User: The target is a KipI family sensor histidine kinase inhibitor from Alphaproteobacteria.

Target sequence: MGAEAKPRYLPAGESALVVEFGQTIDPALHDRVLALDAAIAGARFEGVNETVPTYRSLMVHFDPGRWTMQALAEMLDRLETAHSPRAAPKRWRIPACYDPPFGEDLAEAAAILGVREDAIVAAHSGALFRVYMYGFAPGFMYLGGSFGGLPAELQISRRATPRPPAPPGSLLIAGGQALITGVAMPTGWYAIGRTPVKTFERRRERMFFADVGDEIVFEPIDAATFEIMSAAAEAGDLVAREDTLQDSNP

Starting nanobody, numbered sequentially along the chain: DVQLVESGGGSVQAGGSLRLSCAASGKASSLQIMGWFRQAPGKEREGVAAGDFMFDLLYYADSVKGRFTVSLDNAENTVYLQMNSLKPEDTALYYCAATPDFPHFPLYSVFYDYWGQGTQVTVSS

Here is the predicted structure of the unmutated complex.
Amino acid sequence: MGAEAKPRYLPAGESALVVEFGQTIDPALHDRVLALDAAIAGARFEGVNETVPTYRSLMVHFDPGRWTMQALAEMLDRLETAHSPRAAPKRWRIPACYDPPFGEDLAEAAAILGVREDAIVAAHSGALFRVYMYGFAPGFMYLGGSFGGLPAELQISRRATPRPPAPPGSLLIAGGQALITGVAMPTGWYAIGRTPVKTFERRRERMFFADVGDEIVFEPIDAATFEIMSAAAEAGDLVAREDTLQDSNP
Amino acid sequence: DVQLVESGGGSVQAGGSLRLSCAASGKASSLQIMGWFRQAPGKEREGVAAGDFMFDLLYYADSVKGRFTVSLDNAENTVYLQMNSLKPEDTALYYCAATPDFPHFPLYSVFYDYWGQGTQVTVSS
């Protein structure tokens, strides 16, 4: 089904309901995901156990002893989200090194896209990203444009053959998406840089420093600065900086 | 758009093997996950196996682990299902499905945008 104003309510197993807002990666659809998630959190329904956002849907886990799927769907459909304020998203400035020995796939990506390497770097460091979701692989932070799709210089199709494992903190692009890795894993994405930031760290008060819906801006750093910041991050420090969020954001 | 074409279905005796394939065309290079679902007569559609083009991850339903192998050909945007040690309860219409973004639960049909027409697998006792 194509995207419509009305969401779809889709059973998932016996104890989860998926509320699907559309079939594309679109900040407007994701805004609806976040608004529903905030409304559910505020309502504190007994028997609603957790929610899991994606780019375009919200999965709602529930106690089947307290809810039927039909009753939950009807309740969620009535839930007022248009006037439910959610906390303003934070904006994080994340150090990113695009210089050797990092950015291992930058030359390859530039050749495929027919652009200069510095154009990819400028597009990535100049973009305002949003955290759309976390993957089941620990610390994988899925990003997209905060107000629209990514620039053409970041629009690269996935690899025909997965590359050898990209290290943790790799800055990946493919398929109109961007990602920060949390663990080393073979990938069909292109590694254009590296961050010393750990997206997940058990020793921090907030293990995931950014919430789904928060914004990300990458700040280029050189390799010497990367090594200093990487040592701090390995000691447990957060090397991303929180910024002042602008109220004019959609 | 994306079109999915399954092939390789047929009839086999219990203990036998079949290999299904599904090729994606159109905007197929945008796909992240392709998977196999099945629906036996009188039963709900269920996830069988899926593969992730982006992260080389494979997923299996408990009922098929050790007997079925899913594999991907990234260059051809194709998913395969090697089905060994087939049982009569594996008899079903097998559907290929695909999605361009990462699903939280790759064996749940709700997360798939594109579907093939299905290919019949019949396992006789």
């Amino acid at each position: 089904m194509g995207a419509e104003a009305k969401p779809r309510y889709l059973p998932a197993g016996e104890s989860a309901l998926v509320v699907e807002f559309g079939q594309t990666i679109d900040p407007a659809l994701h805004d609806r995901v976040l608004a529903l998630d905030a409304a559910i959190a505020g309502a504190r329904f007994e028997g609603v156990n957790e929610t899991v956002p994606t780019y375009r849907s919200l999965m709602v886990h529930f106690d089947p002893g307290r809810w039927t799927m039909q009753a939950l769907a009807e309740m969620l459909d009535r839930l007022e989200t248009a006037h439910s304020p959610r906390a303003a998203p934070k904006r994080w400035r994340i150090p990113a090194c695009y210089d050797p020995p990092f950015g291992e796939d930058l030359a390859e990506a530039a050749a495929i896209l027919g652009v200069r390497e510095d154009a990819i770097v400028a597009a990535h460091s100049g973009a305002l990203f949003r955290v759309y979701m976390y993957g089941f692989a620990p610390g994988f932070m899925y990003l997209g444009g905060s107000f629209g799709g990514l620039p053409a210089e970041l629009q690269i199709s996935r690899r025909a053959t997965p590359r050898p494992p990209a290290p943790p903190g790799s800055l990946l692009i493919a398929g109109g998406q961007a990602l920060i890795t949390g663990v080393a894993m073979p990938t069909g994405w292109y590694a254009i840089g590296r961050t010393p930031v750990k997206t997940f760290e058990r020793r921090r008060e907030r293990m995931f420093f950014a919430d789904v819906g928060d914004e990300i801006v990458f700040e280029p750093i050189d390799a010497a600065t990367f090594e200093i910041m990487s040592a701090a991050a390995e000691a447990g420090d957060l090397v991303a900086r929180e910024d002042t969020l602008q109220d004019s954001n959609p | 758009d994306v079109q999915l074409v399954e092939s390789g279905g047929g009839s086999v005796q219990a203990g036998g093997s079949l290999r299904l394939s599904c090729a994606a065309s159109g905007k197929a290079s945008s796909l992240q996950i392709m998977g196999w679902f099945r629906q036996a007569p009188g039963k709900e559609r269920e996830g069988v196996a899926a593969g992730d083009f982006m992260f080389d991850l494979l997923y299996y339903a408990d009922s098929v682990k050790g007997r079925f192998t899913v594999s991907l050909d990234n260059a051809e945007n194709t998913v395969y299902l090697q089905m060994n040690s087939l049982k009569p309860e594996d008899t079903a219409l097998y559907y290929c499905a695909a999605t361009p973004d990462f699903p939280h639960f790759p064996l749940y049909s709700v997360f798939y945008d594109y579907w093939g027409q299905g290919t019949q697998v019949t396992v006789s006792s």

Reply: All structures and outcomes here come from comparing predicted interfaces, not from measurement.

User: What happens with the binder's Ser29 to Asp, Phe105 to Met and Tyr108 to Gly?

Reply: The set is predicted to be tolerated, without a gain, so the starting design remains the current lead. In CDR1, Asp29 adds a hydrogen bond to the target's Ser157. In CDR3, Met105 keeps target Met59 but loses His61, and Gly108 gives up the tyrosine's packing against target Ala12 and Met59.

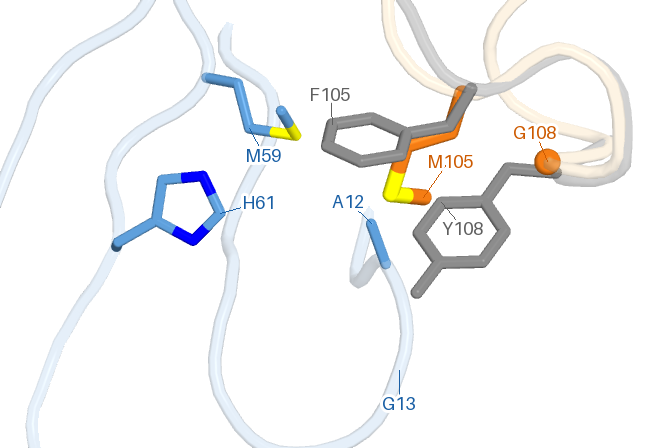
Phe105 to Met and Tyr108 to Gly near target Ala12, Met59 and His61, with old side chains gray, new ones orange and target residues blue. Each close-up shows one of several predicted models, with close polar atoms joined by dashes; a bond that most other predictions lack is treated as absent in the text.

User: What about Phe55 to Tyr, Tyr108 to Phe and Val110 to Pro?

Reply: Computed binding goes down sharply, and the variant is dropped. Originally, Phe55 in CDR2 sits against a largely hydrophobic target patch including Phe140, Leu179 and Trp189, while Val110 touches target Leu10 and Val18. The variant has no reliable placement on the target, so contacts cannot single out a cause.

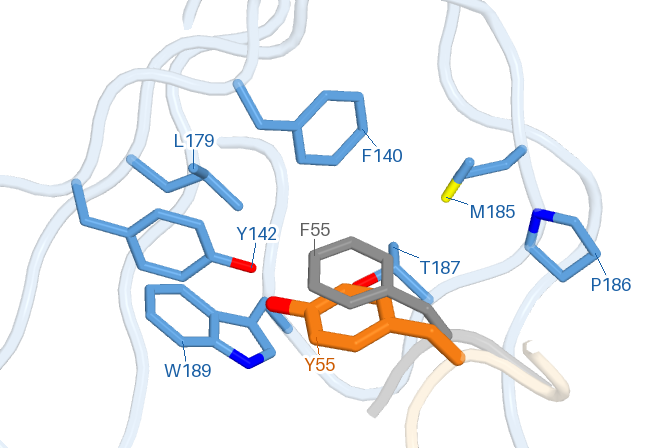
Phe55 to Tyr, shown with target Phe140, Leu179, Met185 and Trp189.

User: And Ser30 to Asp, Leu31 to Ile and Asp56 to Phe?

Reply: This is predicted to be advantageous and becomes the current lead. Asp56 had no lasting contact, whereas Phe56 lies against the target's loop residues Pro162, Pro186, Thr187 and Gly188. Position 30 still has no steady partner, and Ile31 preserves a backbone hydrogen bond to target Arg158. The new ring's packing is a plausible reason, though it is not isolated.

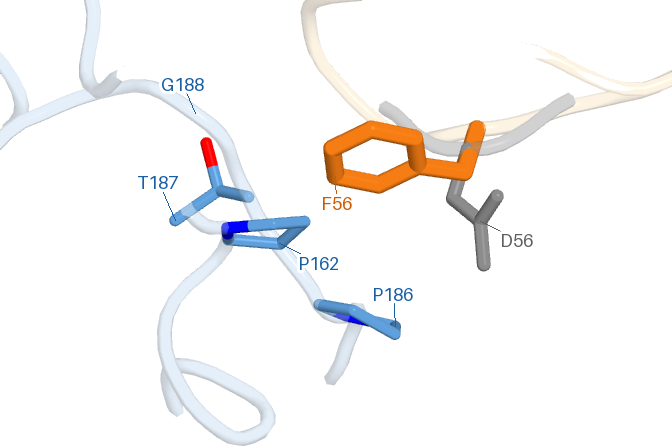
Asp56 to Phe beside target Pro162, Pro186, Thr187 and Gly188.

User: How do Met54 to Phe, Asp101 to Ile and Phe102 to Pro fare?

Reply: Computed binding goes up, and all three enter the current lead. Phe54 keeps its backbone hydrogen bonds to target Thr187 and Gly188 and its contact with Trp189, trading Tyr142 for Arg158, Ala174 and Gly175. In CDR3, Ile101 exchanges a salt bridge with target Arg56 for packing against Ile25, Tyr55 and Arg56. Pro102 retains target Tyr55, Met133 and Tyr142 but no longer reaches Gln177 or Trp189. This variant cannot apportion the credit.

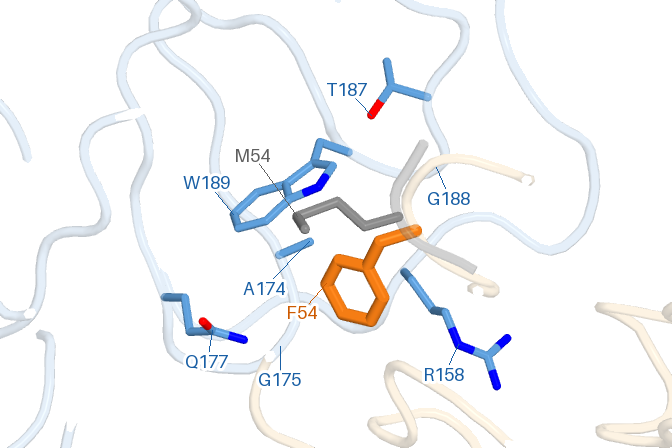
Met54 to Phe among target Arg158, Ala174, Gly175 and Trp189.

User: What does Phe105 to Gly do alone?

Reply: It is predicted to be tolerated, and the current lead stands. The ring's contacts with target Met59 and His61 vanish at no evident cost, suggesting that they contribute little.

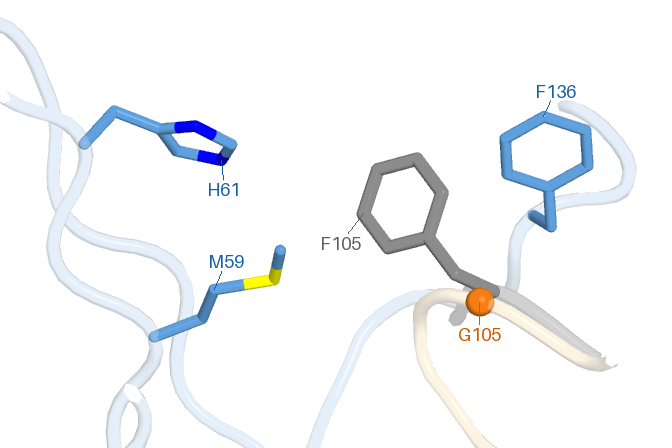
Phe105 to Gly near target Met59, His61 and Phe136.

User: And Pro103 to Gly?

Reply: The change is predicted to be advantageous and is carried forward. Pro103 had no steady contact, and Gly103 only grazes target Thr54 and Met133. Elsewhere, binder Gln32, Ala75 and Thr99 gain hydrogen bonds to target Gln177, Ala160 and Arg56, respectively, while Phe105 leaves Met59 and His61. Glycine's flexibility may let CDR3 settle better and shift the rest of the interface.

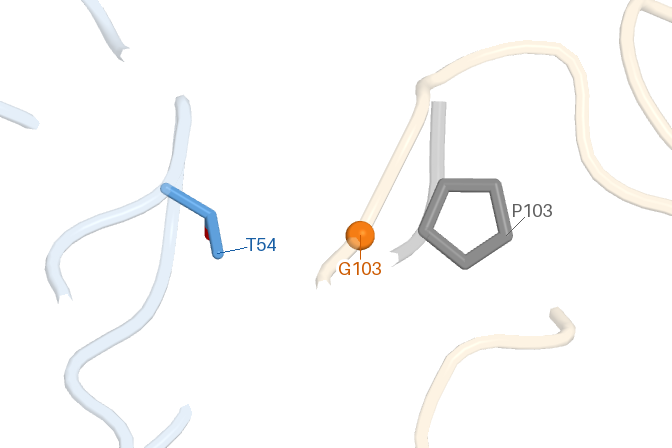
Pro103 to Gly next to target Thr54.

User: What follows from Phe55 to Leu, His104 to Met and Phe105 to Val?

Reply: Computed binding holds level, so the current lead stays. Leu55 keeps target Phe140, Met185 and Trp189 but loses Tyr142 and Leu179. Met104 still touches target Val52 and Met59, swapping Phe136 for Thr54, and Val105 contacts Met59 instead of Phe136. Nonaromatic hydrophobic side chains seem adequate in this combination.

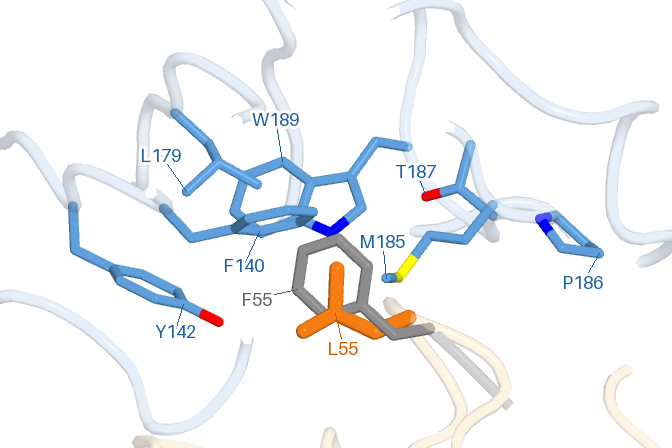
Phe55 to Leu against target Phe140, Tyr142, Leu179, Met185 and Trp189.

User: What if Ile101 goes back to Asp?

Reply: That is predicted to be severely damaging, so Ile101 stays. Aspartate restores the salt bridge with target Arg56 but loses the packing against Thr24, Ile25 and Tyr55. The hydrogen bonds from binder Gln32 and Ala75 also disappear. The site apparently favors nonpolar bulk, and the ion pair may not repay the cost of stripping water from a carboxylate.

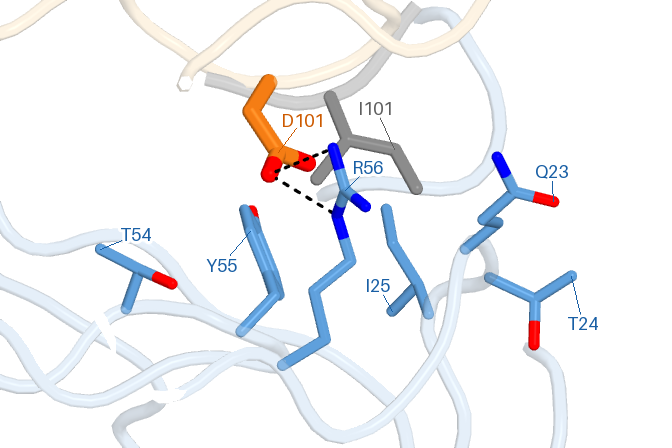
Ile101 to Asp beside target Thr24, Ile25, Tyr55 and Arg56.

User: How about Phe54 to Met, Phe56 to Gly and Leu58 to Thr?

Reply: These CDR2 changes are predicted to be tolerated but are not adopted. Met54 loses target Ala174 and Gly175 while keeping Arg158, Trp189 and the backbone hydrogen bonds. Gly56 abandons the target's Pro162 and Pro186 surface, and position 58 has no steady contact either way. Neither ring seems essential here, which tempers any credit given to Phe56 earlier.

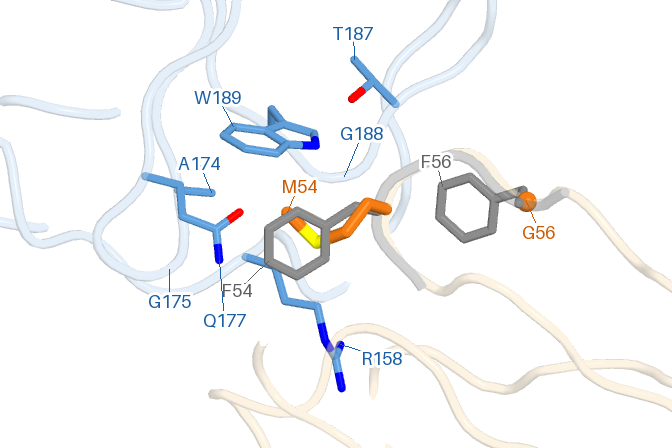
Phe54 to Met and Phe56 to Gly, with target Arg158, Thr187, Gly188 and Trp189.

User: What does Ile101 to Ala do?

Reply: Computed binding goes down, and isoleucine is retained. Alanine merely brushes target Arg56 and no longer reaches Thr24, Ile25 or Tyr55. Since a small neutral residue also falls short, the packing itself probably matters, and aspartate's larger penalty may reflect its charge on top of that loss.

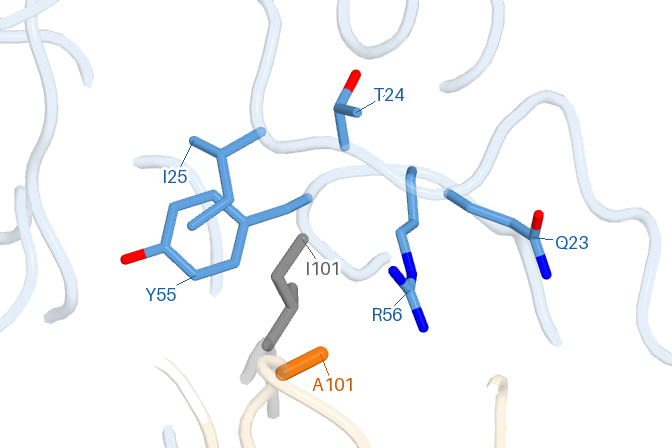
Ile101 to Ala near target Thr24, Ile25, Tyr55 and Arg56.

User: And Thr99 to Asp?

Reply: It is predicted to be damaging and is left out. This CDR3 position turns its hydrogen bond with target Arg56 into a salt bridge. Farther away, binder Ala28 and Ala75 lose backbone hydrogen bonds to target Arg158 and Ala160, although Asp30 gains contacts. Binder Asp113 already pairs with Arg56 in the current lead, so another carboxylate may add little while disturbing the fit.

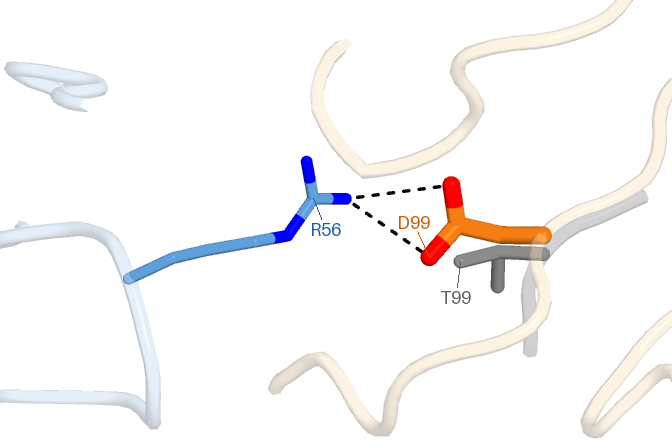
Thr99 to Asp beside target Arg56.

User: What about Ile31 to Thr, Phe55 to Trp and Asp113 to Asn?

Reply: Computed binding is essentially unchanged, as is the current lead. Thr31 keeps the bond to target Arg158, as expected for a backbone contact. Trp55 additionally reaches target Leu172 and Thr187 and hydrogen-bonds to Tyr142. Asn113, at the end of CDR3, replaces the Arg56 salt bridge with hydrogen bonds to target Arg56 and Gln23, and removes a negative charge near Glu20. The added contacts bring no net gain.

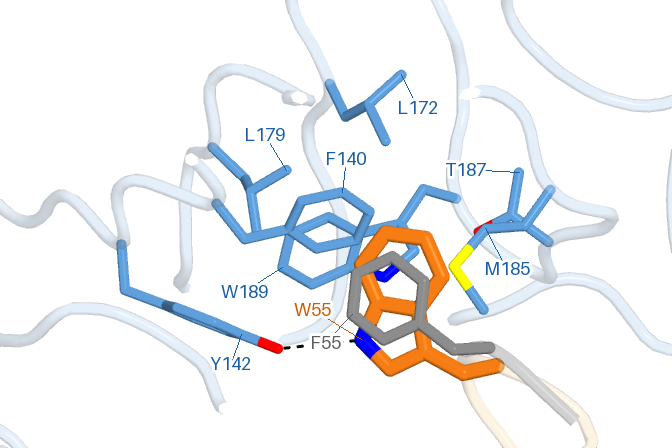
Phe55 to Trp among target Phe140, Tyr142, Leu172 and Trp189.

User: How do Ser29 to Asp, Phe55 to Asp and Tyr108 to Glu turn out?

Reply: Together they are predicted to be tolerated, without displacing the current lead. Asp29 trades a hydrogen bond to target Ser157 for a backbone one to Arg158. Asp55 retains only target Phe140 and Met185, and Glu108 only Ala12. The contacts do not explain why a charge on the hydrophobic patch is accepted.

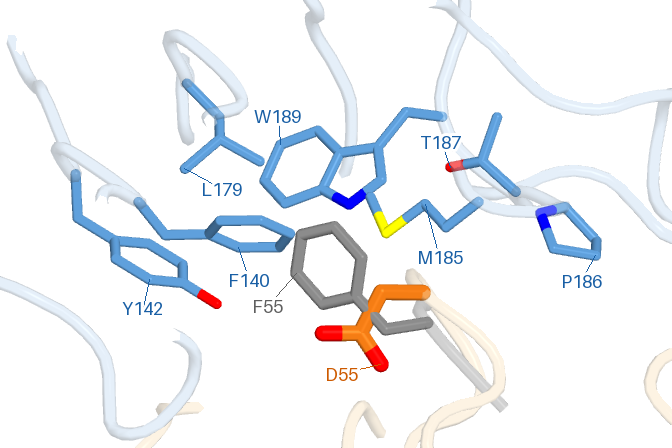
Phe55 to Asp against target Phe140, Leu179, Met185 and Trp189.

User: And Ser29 to Leu, Phe55 to Asn and Asp113 to Ala?

Reply: Computed binding again stays level, and nothing is carried forward. Leu29 rests against target Ser157 and Arg158 instead of hydrogen-bonding. Asn55 keeps target Phe140 and Met185 and forms hydrogen bonds with Tyr142 and Trp189, perhaps offsetting lost packing. Ala113 gives up both the Arg56 salt bridge and the like-charge approach to target Glu20, effects that may cancel.

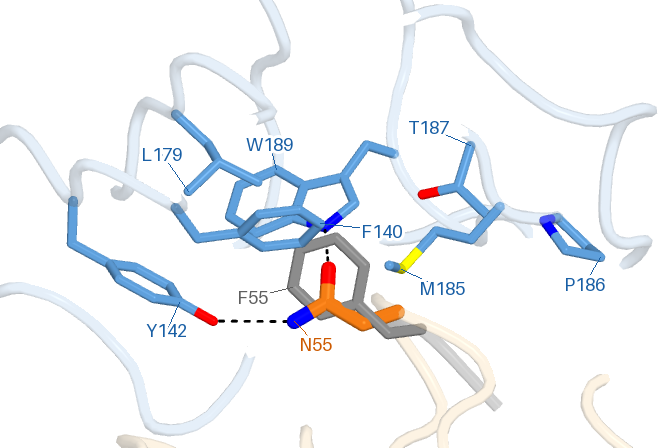
Phe55 to Asn near target Phe140, Tyr142, Met185 and Trp189.

User: What happens with Phe54 to Ile, Pro102 to Leu and Gly103 to Tyr?

Reply: The combination is predicted to be damaging, so the current lead stays. Ile54 keeps its backbone bonds and target Trp189 but loses Arg158, Ala174 and Gly175. Leu102 holds target Tyr142 but loses Tyr55 and Met133. Tyr103 touches target Thr54 and hydrogen-bonds to Arg56, while binder Thr99 loses its bond to that arginine. Lost packing or a reshaped CDR3 could be responsible.

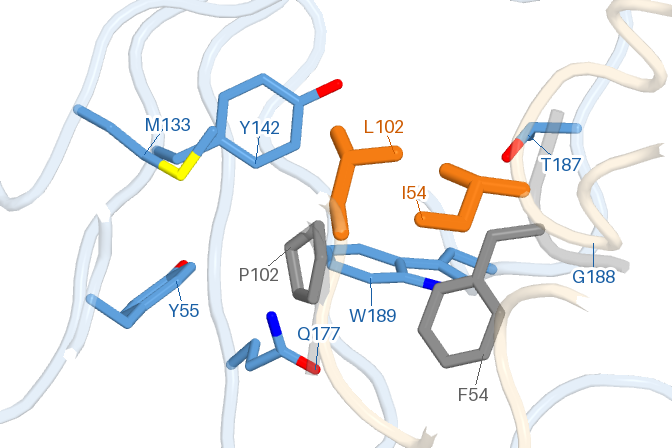
Phe54 to Ile and Pro102 to Leu, with target Tyr55, Met133, Tyr142 and Trp189.

User: Which design is best overall, and what does this target want?

Reply: The best carries Asp30, Ile31, Phe54, Phe56, Ile101, Pro102 and Gly103. Its predicted binding is far better than the starting design's, with a confidently modelled interface.

Final sequence: DVQLVESGGGSVQAGGSLRLSCAASGKASDIQIMGWFRQAPGKEREGVAAGDFFFFLLYYADSVKGRFTVSLDNAENTVYLQMNSLKPEDTALYYCAATPIPGHFPLYSVFYDYWGQGTQVTVSS

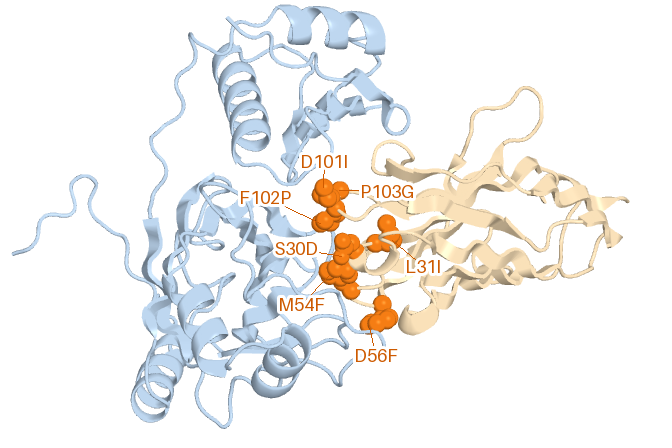
The final complex, with the target pale blue, the binder pale orange and side chains that differ from the start as orange spheres.

The predictions most clearly favor a sizable hydrophobic side chain at binder position 101, against target Thr24, Ile25, Tyr55 and Arg56, and glycine over proline at 103. They are consistent with keeping Pro102 against target Met133 and Tyr142, and Phe or Met at 54, whose backbone pairs with target Thr187 and Gly188. CDR1 and the framework's Asn74, Ala75 and Asn77 supply hydrogen bonds to the target's Arg158 to Ala160 loop.

Binder position 105 needs no side chain, and 29, 55, 56, 108 and 113 accept varied chemistry, at least in the combinations tried. The predictions disfavor alanine at 101 and aspartate at 99 or 101, despite the salt bridges to target Arg56. They also argue against combining Tyr55, Phe108 and Pro110, or Ile54, Leu102 and Tyr103, though no single member of either set can be blamed.